Designing a nanobody against a DUF3291 protein

An arginine reaches out from a helix of the target, a DUF3291 domain-containing protein from Actinomadura, offering a positive charge at a site built from helices and strands.

Target: MRIWRTHWTRGPVAAEGTVLVSVTDFTGRARDFPAIYKAGMDLRRAWPDMEGAVGLWLWASPGRRRTGSVSVWRGEADLLRFVGWKPHVAIMRRFRDRGTLVSHTWETDDFAPPTTWARAEELLTGTRRPPLTATSGGRSG

Starting nanobody: DVQLVESGGGLVQPGGSLRLSCAASESISNNDYDAWYRQGPGEQRELVAVILPDGRPLYADSVKGRFTISRDNAKNMVYLLMSNLRPEDTAVYYCNRDYDSPWGQGTQVTVSS

The predicted pose of the binder on its target:
């Protein structure tokens, strides 16, 4: 699978100690792909001021109709705040019935952009199984 | 439209526990977010917990370590287990599924000494 990504977009905080990495992977219809990617690009413009964000990549694989993000956060409360941020919620509501969203999350105390991207790419391409079950899928409680 | 019905609230003493339940009219999907919000007297509604599509829970700092969000896809249910409750947890609690904006009536939790 060929993946196109943005440059690393810095947020307002530096990585210190343990950080949380969040990968999103949306598979949609070809007709929706430009709008979903544009919505992601619009959100990225807020990253310099995104509370608790370390940084972000956006990525796309147009031939597979897949696109998403890899975001890095100081802590889980910061990701929670972004998840509930009204502009993000509005985008999710717009597209929730137009495709399939998969996510992966993990923590690391040894953050570096190259190694973080390498792990994200393995998850997106299916080349390796993550050590933990923080991979895609619903769960029963 | 998804119908959401919250239940399990009540009056408890500080340090007590409650389990809130959220029934939804449609099945829970691994593509969706499930969340609990709360709104205290004179306050804005705040997000307190979410389950991400990969099953990872996230919590607000004010409740982390005391609250546990979970879901049961087979029963189409979302839960919030609240432990070591404090007076500041007094609020109407609402679930939200799949970023759906229609709010249910909520369930009142009152923590009173």

Structures and binding effects here are predictions from computer-built interfaces, not measurements. Numbering runs sequentially along each chain, without an antibody scheme.

That arginine is target R96, initially paired with D98 and D100 in the binder's CDR3 loop. CDR2 spans the target's strands and its helix around L80. Each trial modifies the baseline, the best design so far. All replacements are in the binder.

Problem: Trial 1 makes N30V and N31Y in CDR1 and Y59L in CDR2. How does the design fare?

Solution: The trio is expected to reduce affinity sharply. Y31 gains contact with target T100 and L101, while V30 stays free and position 59 remains peripheral. Binder D98 loses its backbone hydrogen bond to target R96, though the contacts hardly explain so large a drop.

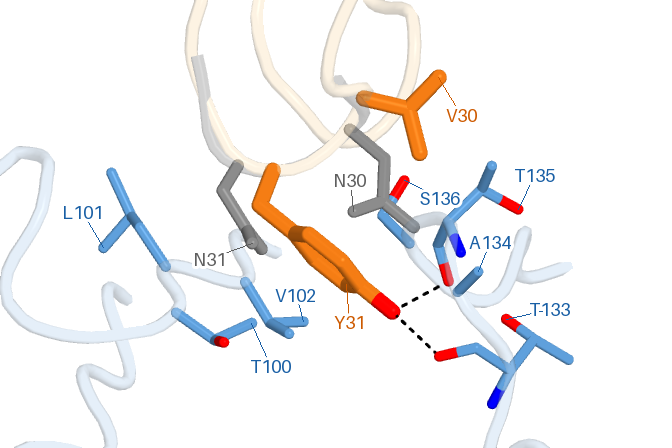
N31Y and N30V near target T100 and L101, with old side chains gray, new ones orange and target residues blue. Throughout, dashed lines are the polar contacts of just the one model drawn; the text follows the consensus of the predictions, so the two can differ.

Problem: What follows from L52M in CDR2 and Y99D in CDR3 in trial 2?

Solution: A large reduction in affinity is expected. Y99 lay against target M92 and R93; in a different pose, D99 pairs with target R94 and R98, and M52 meets target Y37, K38 and M41. These salt bridges apparently cannot replace the original interface.

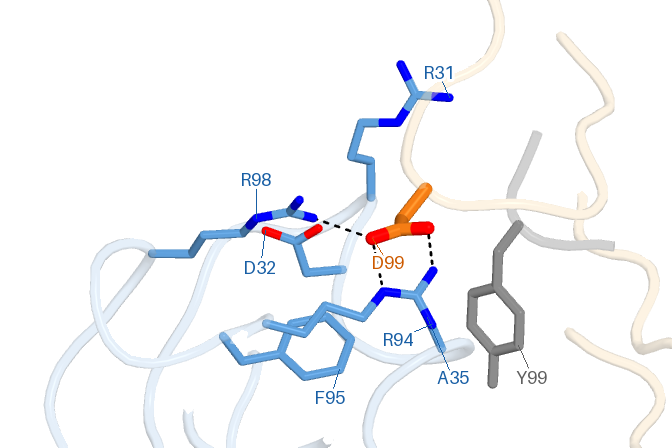
Y99D near target R94 and R98, with the old binder overlaid on the new pose.

Problem: Trial 3 puts P53G, P57L and L58F into CDR2. What happens?

Solution: Affinity is expected to fall steeply, and no reliable pose emerges. P53 rested on target L101 and S103, and L58 on target E76, L79 and L80. Removing rigid prolines may loosen the loop, or phenylalanine may crowd the helix.

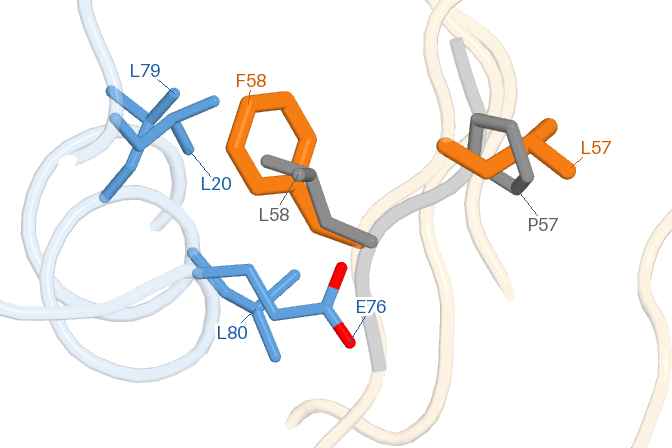
L58F and P57L overlaid on the earlier pose near target L79 and L80.

Problem: How do the CDR2 replacements R56L and Y59M perform in trial 4?

Solution: They are expected to reduce affinity. L56 touches target T105 but cannot keep arginine's salt bridge to target E107, while M59 only grazes the helix. Binder D98 also loses some contact with target R96, so the missing charge may be just part of the cost.

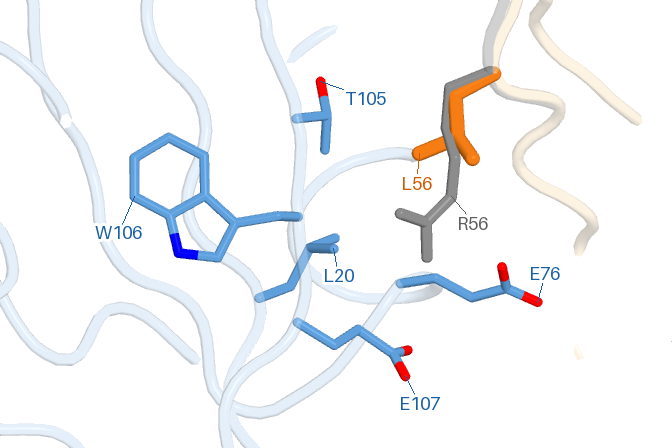
R56L near target T105 and E107.

Problem: Trial 5 introduces tyrosines through N31Y and D54Y. What is the effect?

Solution: Much weaker affinity is expected, with the binder's placement uncertain. D54 hydrogen-bonded to the target strand at S103 and T105, where a bulky ring probably cannot mimic a compact carboxylate. N31Y may also contribute.

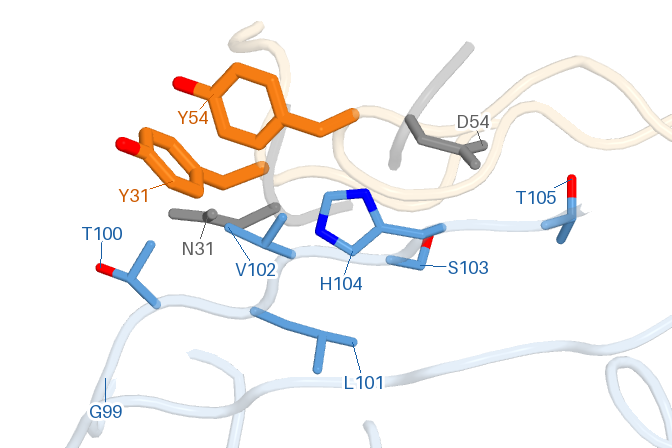
D54Y and N31Y near target L101, S103 and T105.

Problem: What do Y33I, R56Y and S101D, one per CDR, do in trial 6?

Solution: Together they are expected to enhance affinity, and become the baseline. Position 33 moves from target V83 to L101. Y56 trades the salt bridge with target E107 for a hydrogen bond and lays its ring against target L20 and T105. D101 forms a salt bridge with target R93, which serine scarcely reached. Any of these could supply the gain.

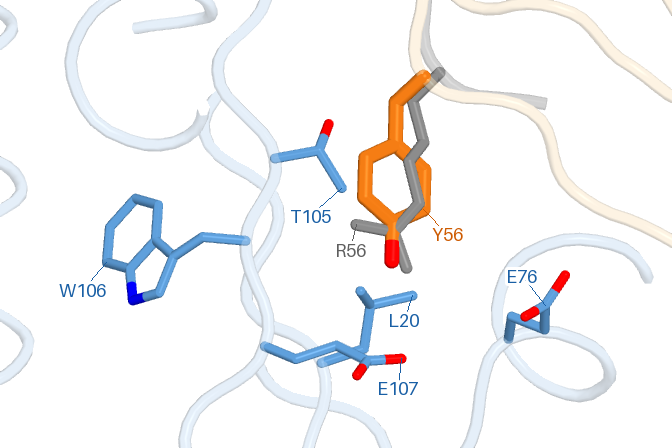
R56Y near target L20, T105 and E107.

Problem: Trial 7 changes CDR2 with D54I, Y56H and L58Y. Where does that lead?

Solution: The set is expected to reduce affinity greatly, and yields no dependable pose. Isoleucine cannot make D54's side-chain hydrogen bonds to target S103 and T105. Histidine shortens position 56, and tyrosine may fit poorly against target L79 and L80.

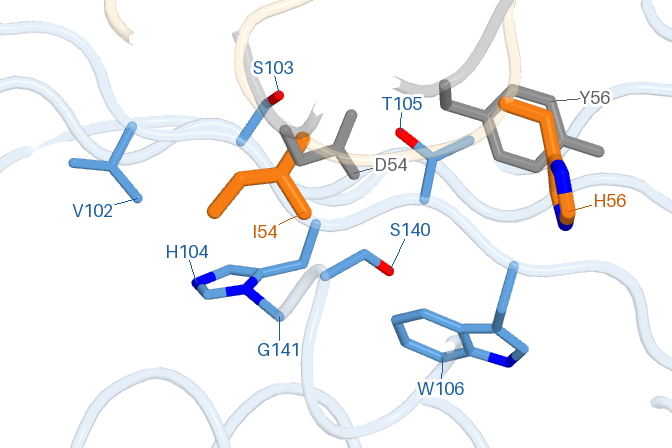
D54I and Y56H overlaid on the earlier pose near target S103 and T105.

Problem: What comes of Y56R and D98G in trial 8?

Solution: Affinity is expected to stay about level, so the baseline stands. R56 recovers the salt bridge to target E107, while G98 gives up contact with target R96. Unless the effects cancel, position 56 accepts either residue and D98 is dispensable.

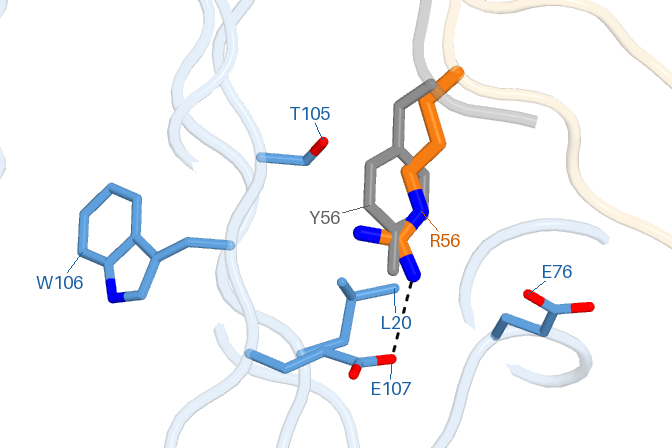
Y56R near target T105 and E107.

Problem: Trial 9 combines L52Y, P53R and Y99P. How does the binder respond?

Solution: A major loss of affinity is expected, and the pose is unresolved. Larger residues may crowd the target strand that L52 and P53 touched. Proline also lacks both the ring that covered target V89, M92 and R93 and a backbone hydrogen-bond donor.

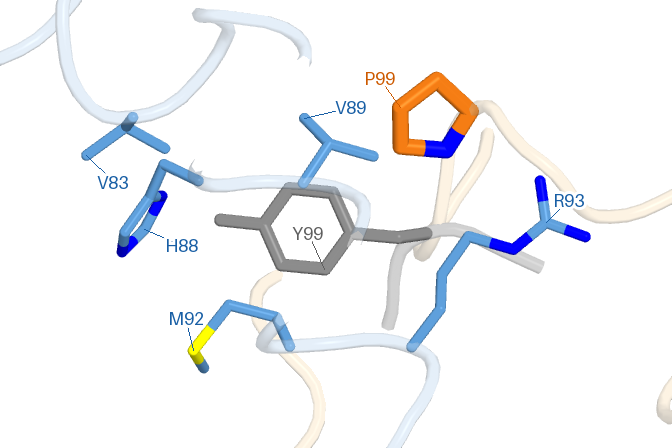
Y99P overlaid on the earlier pose near target V89, M92 and R93.

Problem: What happens when trial 10 exchanges CDR2's prolines through P53Q and P57L?

Solution: The pair is expected to reduce affinity. Q53 keeps target L101 but loses S103, and L57 stays marginal. Binder D54 and Y59 lose hydrogen bonds to target S103 and E76, respectively, suggesting that one or both prolines hold the loop in shape.

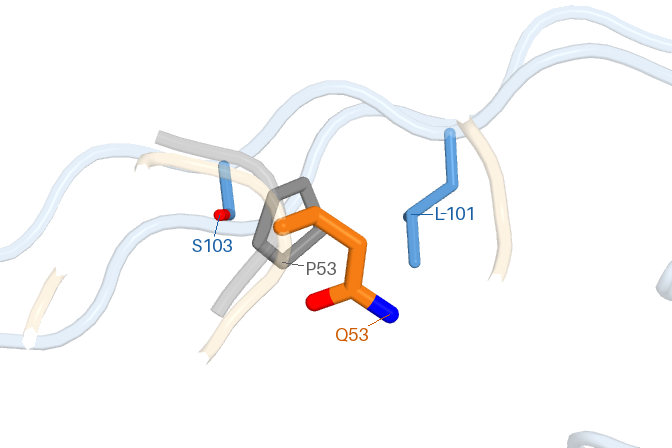
P53Q near target L101 and S103.

Problem: Trial 11 tries P53M, D54Q and Y99W. What results?

Solution: Affinity is expected to drop substantially. M53 reaches target L101 and V102, and W99 adds target V83 to tyrosine's contacts. Q54, however, loses aspartate's hydrogen bonds to the strand, which extra packing apparently cannot offset.

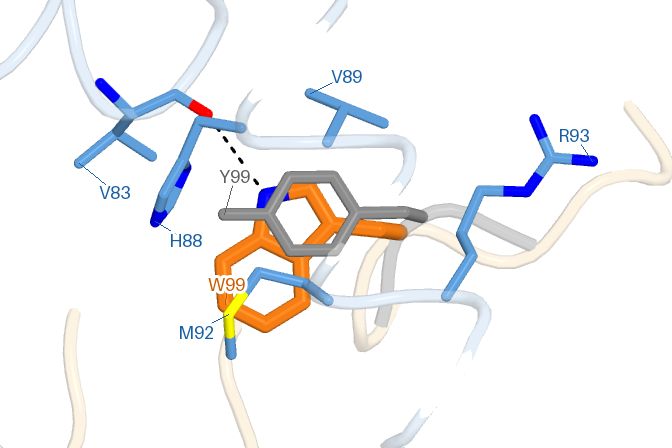
Y99W near target V83, V89, M92 and R93.

Problem: How do P53F, D54R and D98E affect trial 12?

Solution: They are expected to reduce affinity heavily, leaving no credible pose. E98 retains the charge that faced target R96, so the likelier cause is the added bulk and reversed charge beside target S103.

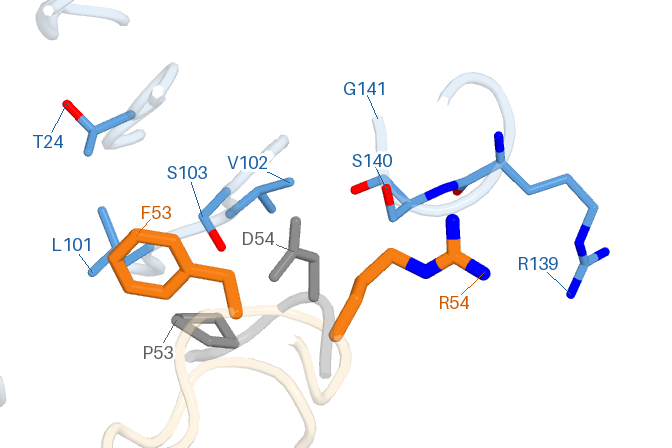
D54R and P53F overlaid on the earlier pose near target L101 and S103.

Problem: Trial 13 brings smaller side chains with D54S, Y59N and Y99V. What changes?

Solution: Far lower affinity is expected. S54 still bonds to target S103 but loses T105, and V99 withdraws from target M92 and R93. N59 preserves the backbone bond to target E76, pointing toward the other replacements.

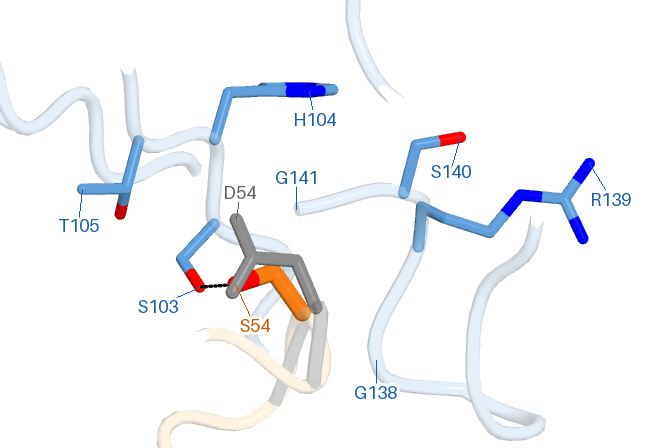
D54S near target S103 and T105.

Problem: What is the outcome of N31S and D98I in trial 14?

Solution: This combination is expected to enhance affinity and is carried forward as the baseline. Where asparagine rested on target T100 and L101, S31 hydrogen-bonds to the L101 backbone. I98 leaves target R96 for V83 and G84, a nonpolar patch suited to its branched side chain. Their separate contributions are unknown.

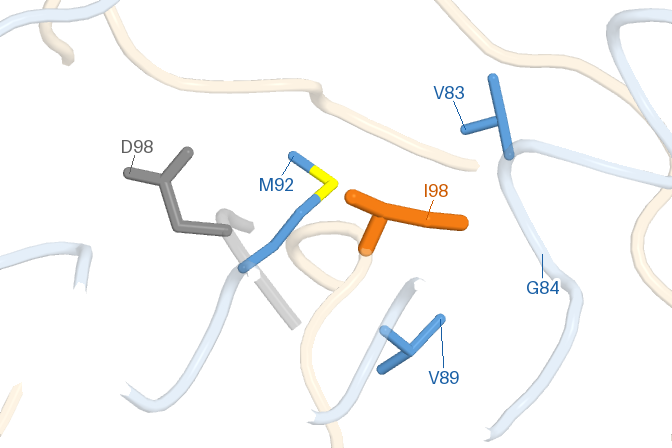
D98I near target V83 and G84, with the old binder overlaid on the new pose.

Problem: Trial 15 applies S31I, R97L and Y99S. How does it compare?

Solution: Little change in affinity is expected, and the baseline is kept. I31 swaps its hydrogen bond for wider packing that includes target F26. L97 removes a positive charge beside target R96, while S99 loses target M92 but bonds to R96. Gains and losses may balance.

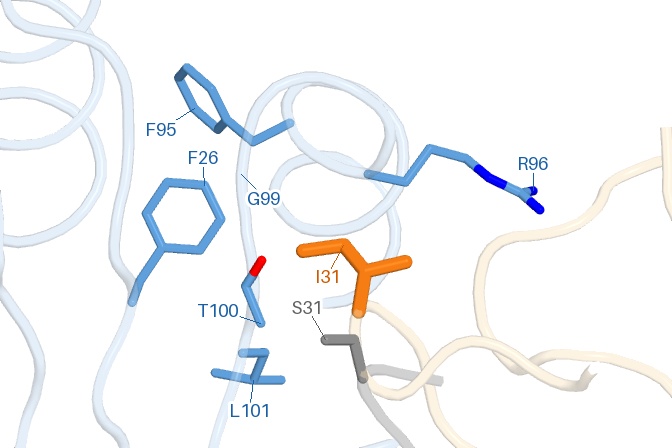
S31I near target F26, T100 and L101.

Problem: What do N30S and D100R bring in trial 16?

Solution: Affinity is expected to hold roughly steady, leaving the baseline in place. Position 30 remains peripheral. R100 loses a backbone bond to target R93 and pairs with target D97, but approaches target R96, whose like charge may cancel the benefit.

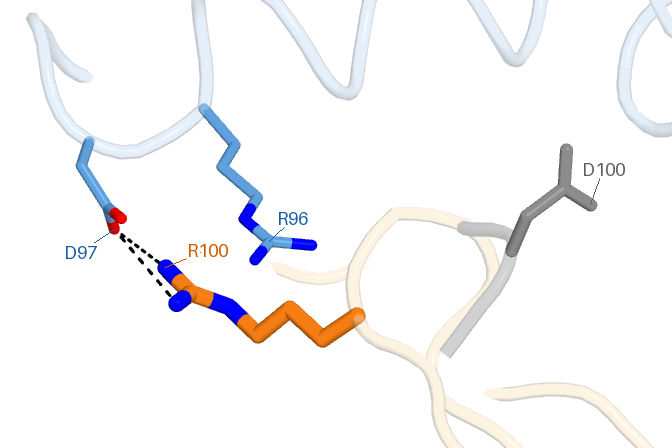
D100R near target R96 and D97, with the old binder overlaid on the new pose.

Problem: Trial 17 makes N30L, L52Y and I98W. What is their effect?

Solution: They are expected to reduce affinity severely. L30 makes little contact, Y52 shifts from target T105 to V83 and S103, and W98 leaves target V83 and G84 for M92 and R96. Binder S31 loses its hydrogen bond, suggesting that the rings disturb the fit.

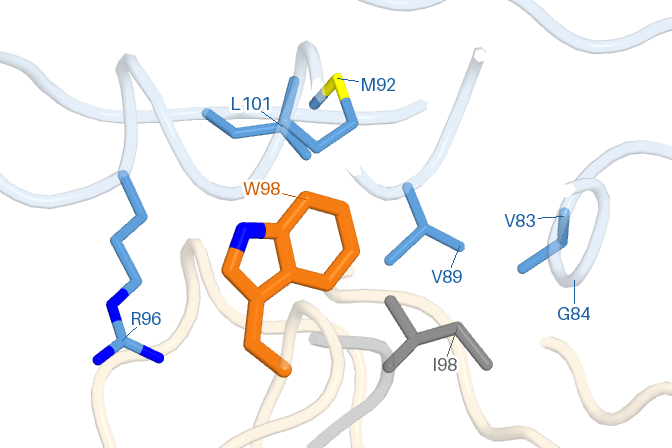
I98W near target V83, M92 and R96.

The best design overall comes from trial 14 and carries N31S, Y33I, R56Y, D98I and S101D. It is expected to enhance affinity over the start, and its interface is modelled with confidence.

Final nanobody: DVQLVESGGGLVQPGGSLRLSCAASESISNSDIDAWYRQGPGEQRELVAVILPDGYPLYADSVKGRFTISRDNAKNMVYLLMSNLRPEDTAVYYCNRIYDDPWGQGTQVTVSS

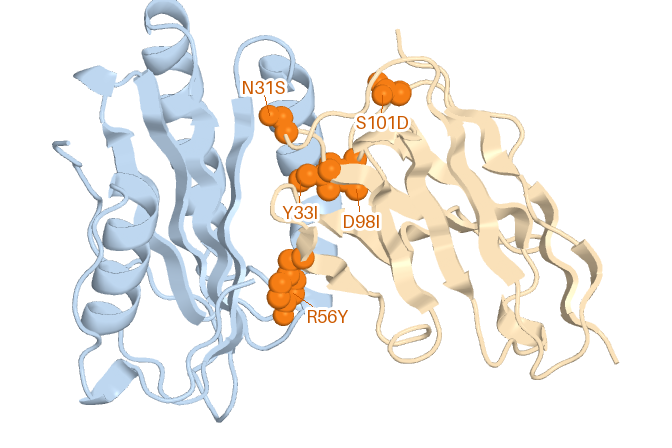
The final complex, with the target pale blue, the binder pale orange and changed side chains as orange spheres.

The predictions favor preserving CDR2: D54 to hydrogen-bond with target S103 and T105, L52 and P53 against that strand, and L58 against target L79 and L80. Position 56 suits tyrosine or arginine, both able to reach target E107.

Elsewhere they favor isoleucines at 33 and 98 near target V83, aspartate at 101 facing target R93, and serine or possibly isoleucine at 31 beside target L101. Y99 covers target M92 and R93, though serine is tolerated in one combination. The changes to avoid are replacing D54, P53 or L58 and enlarging L52. Because replacements always come in groups, these preferences remain inferences.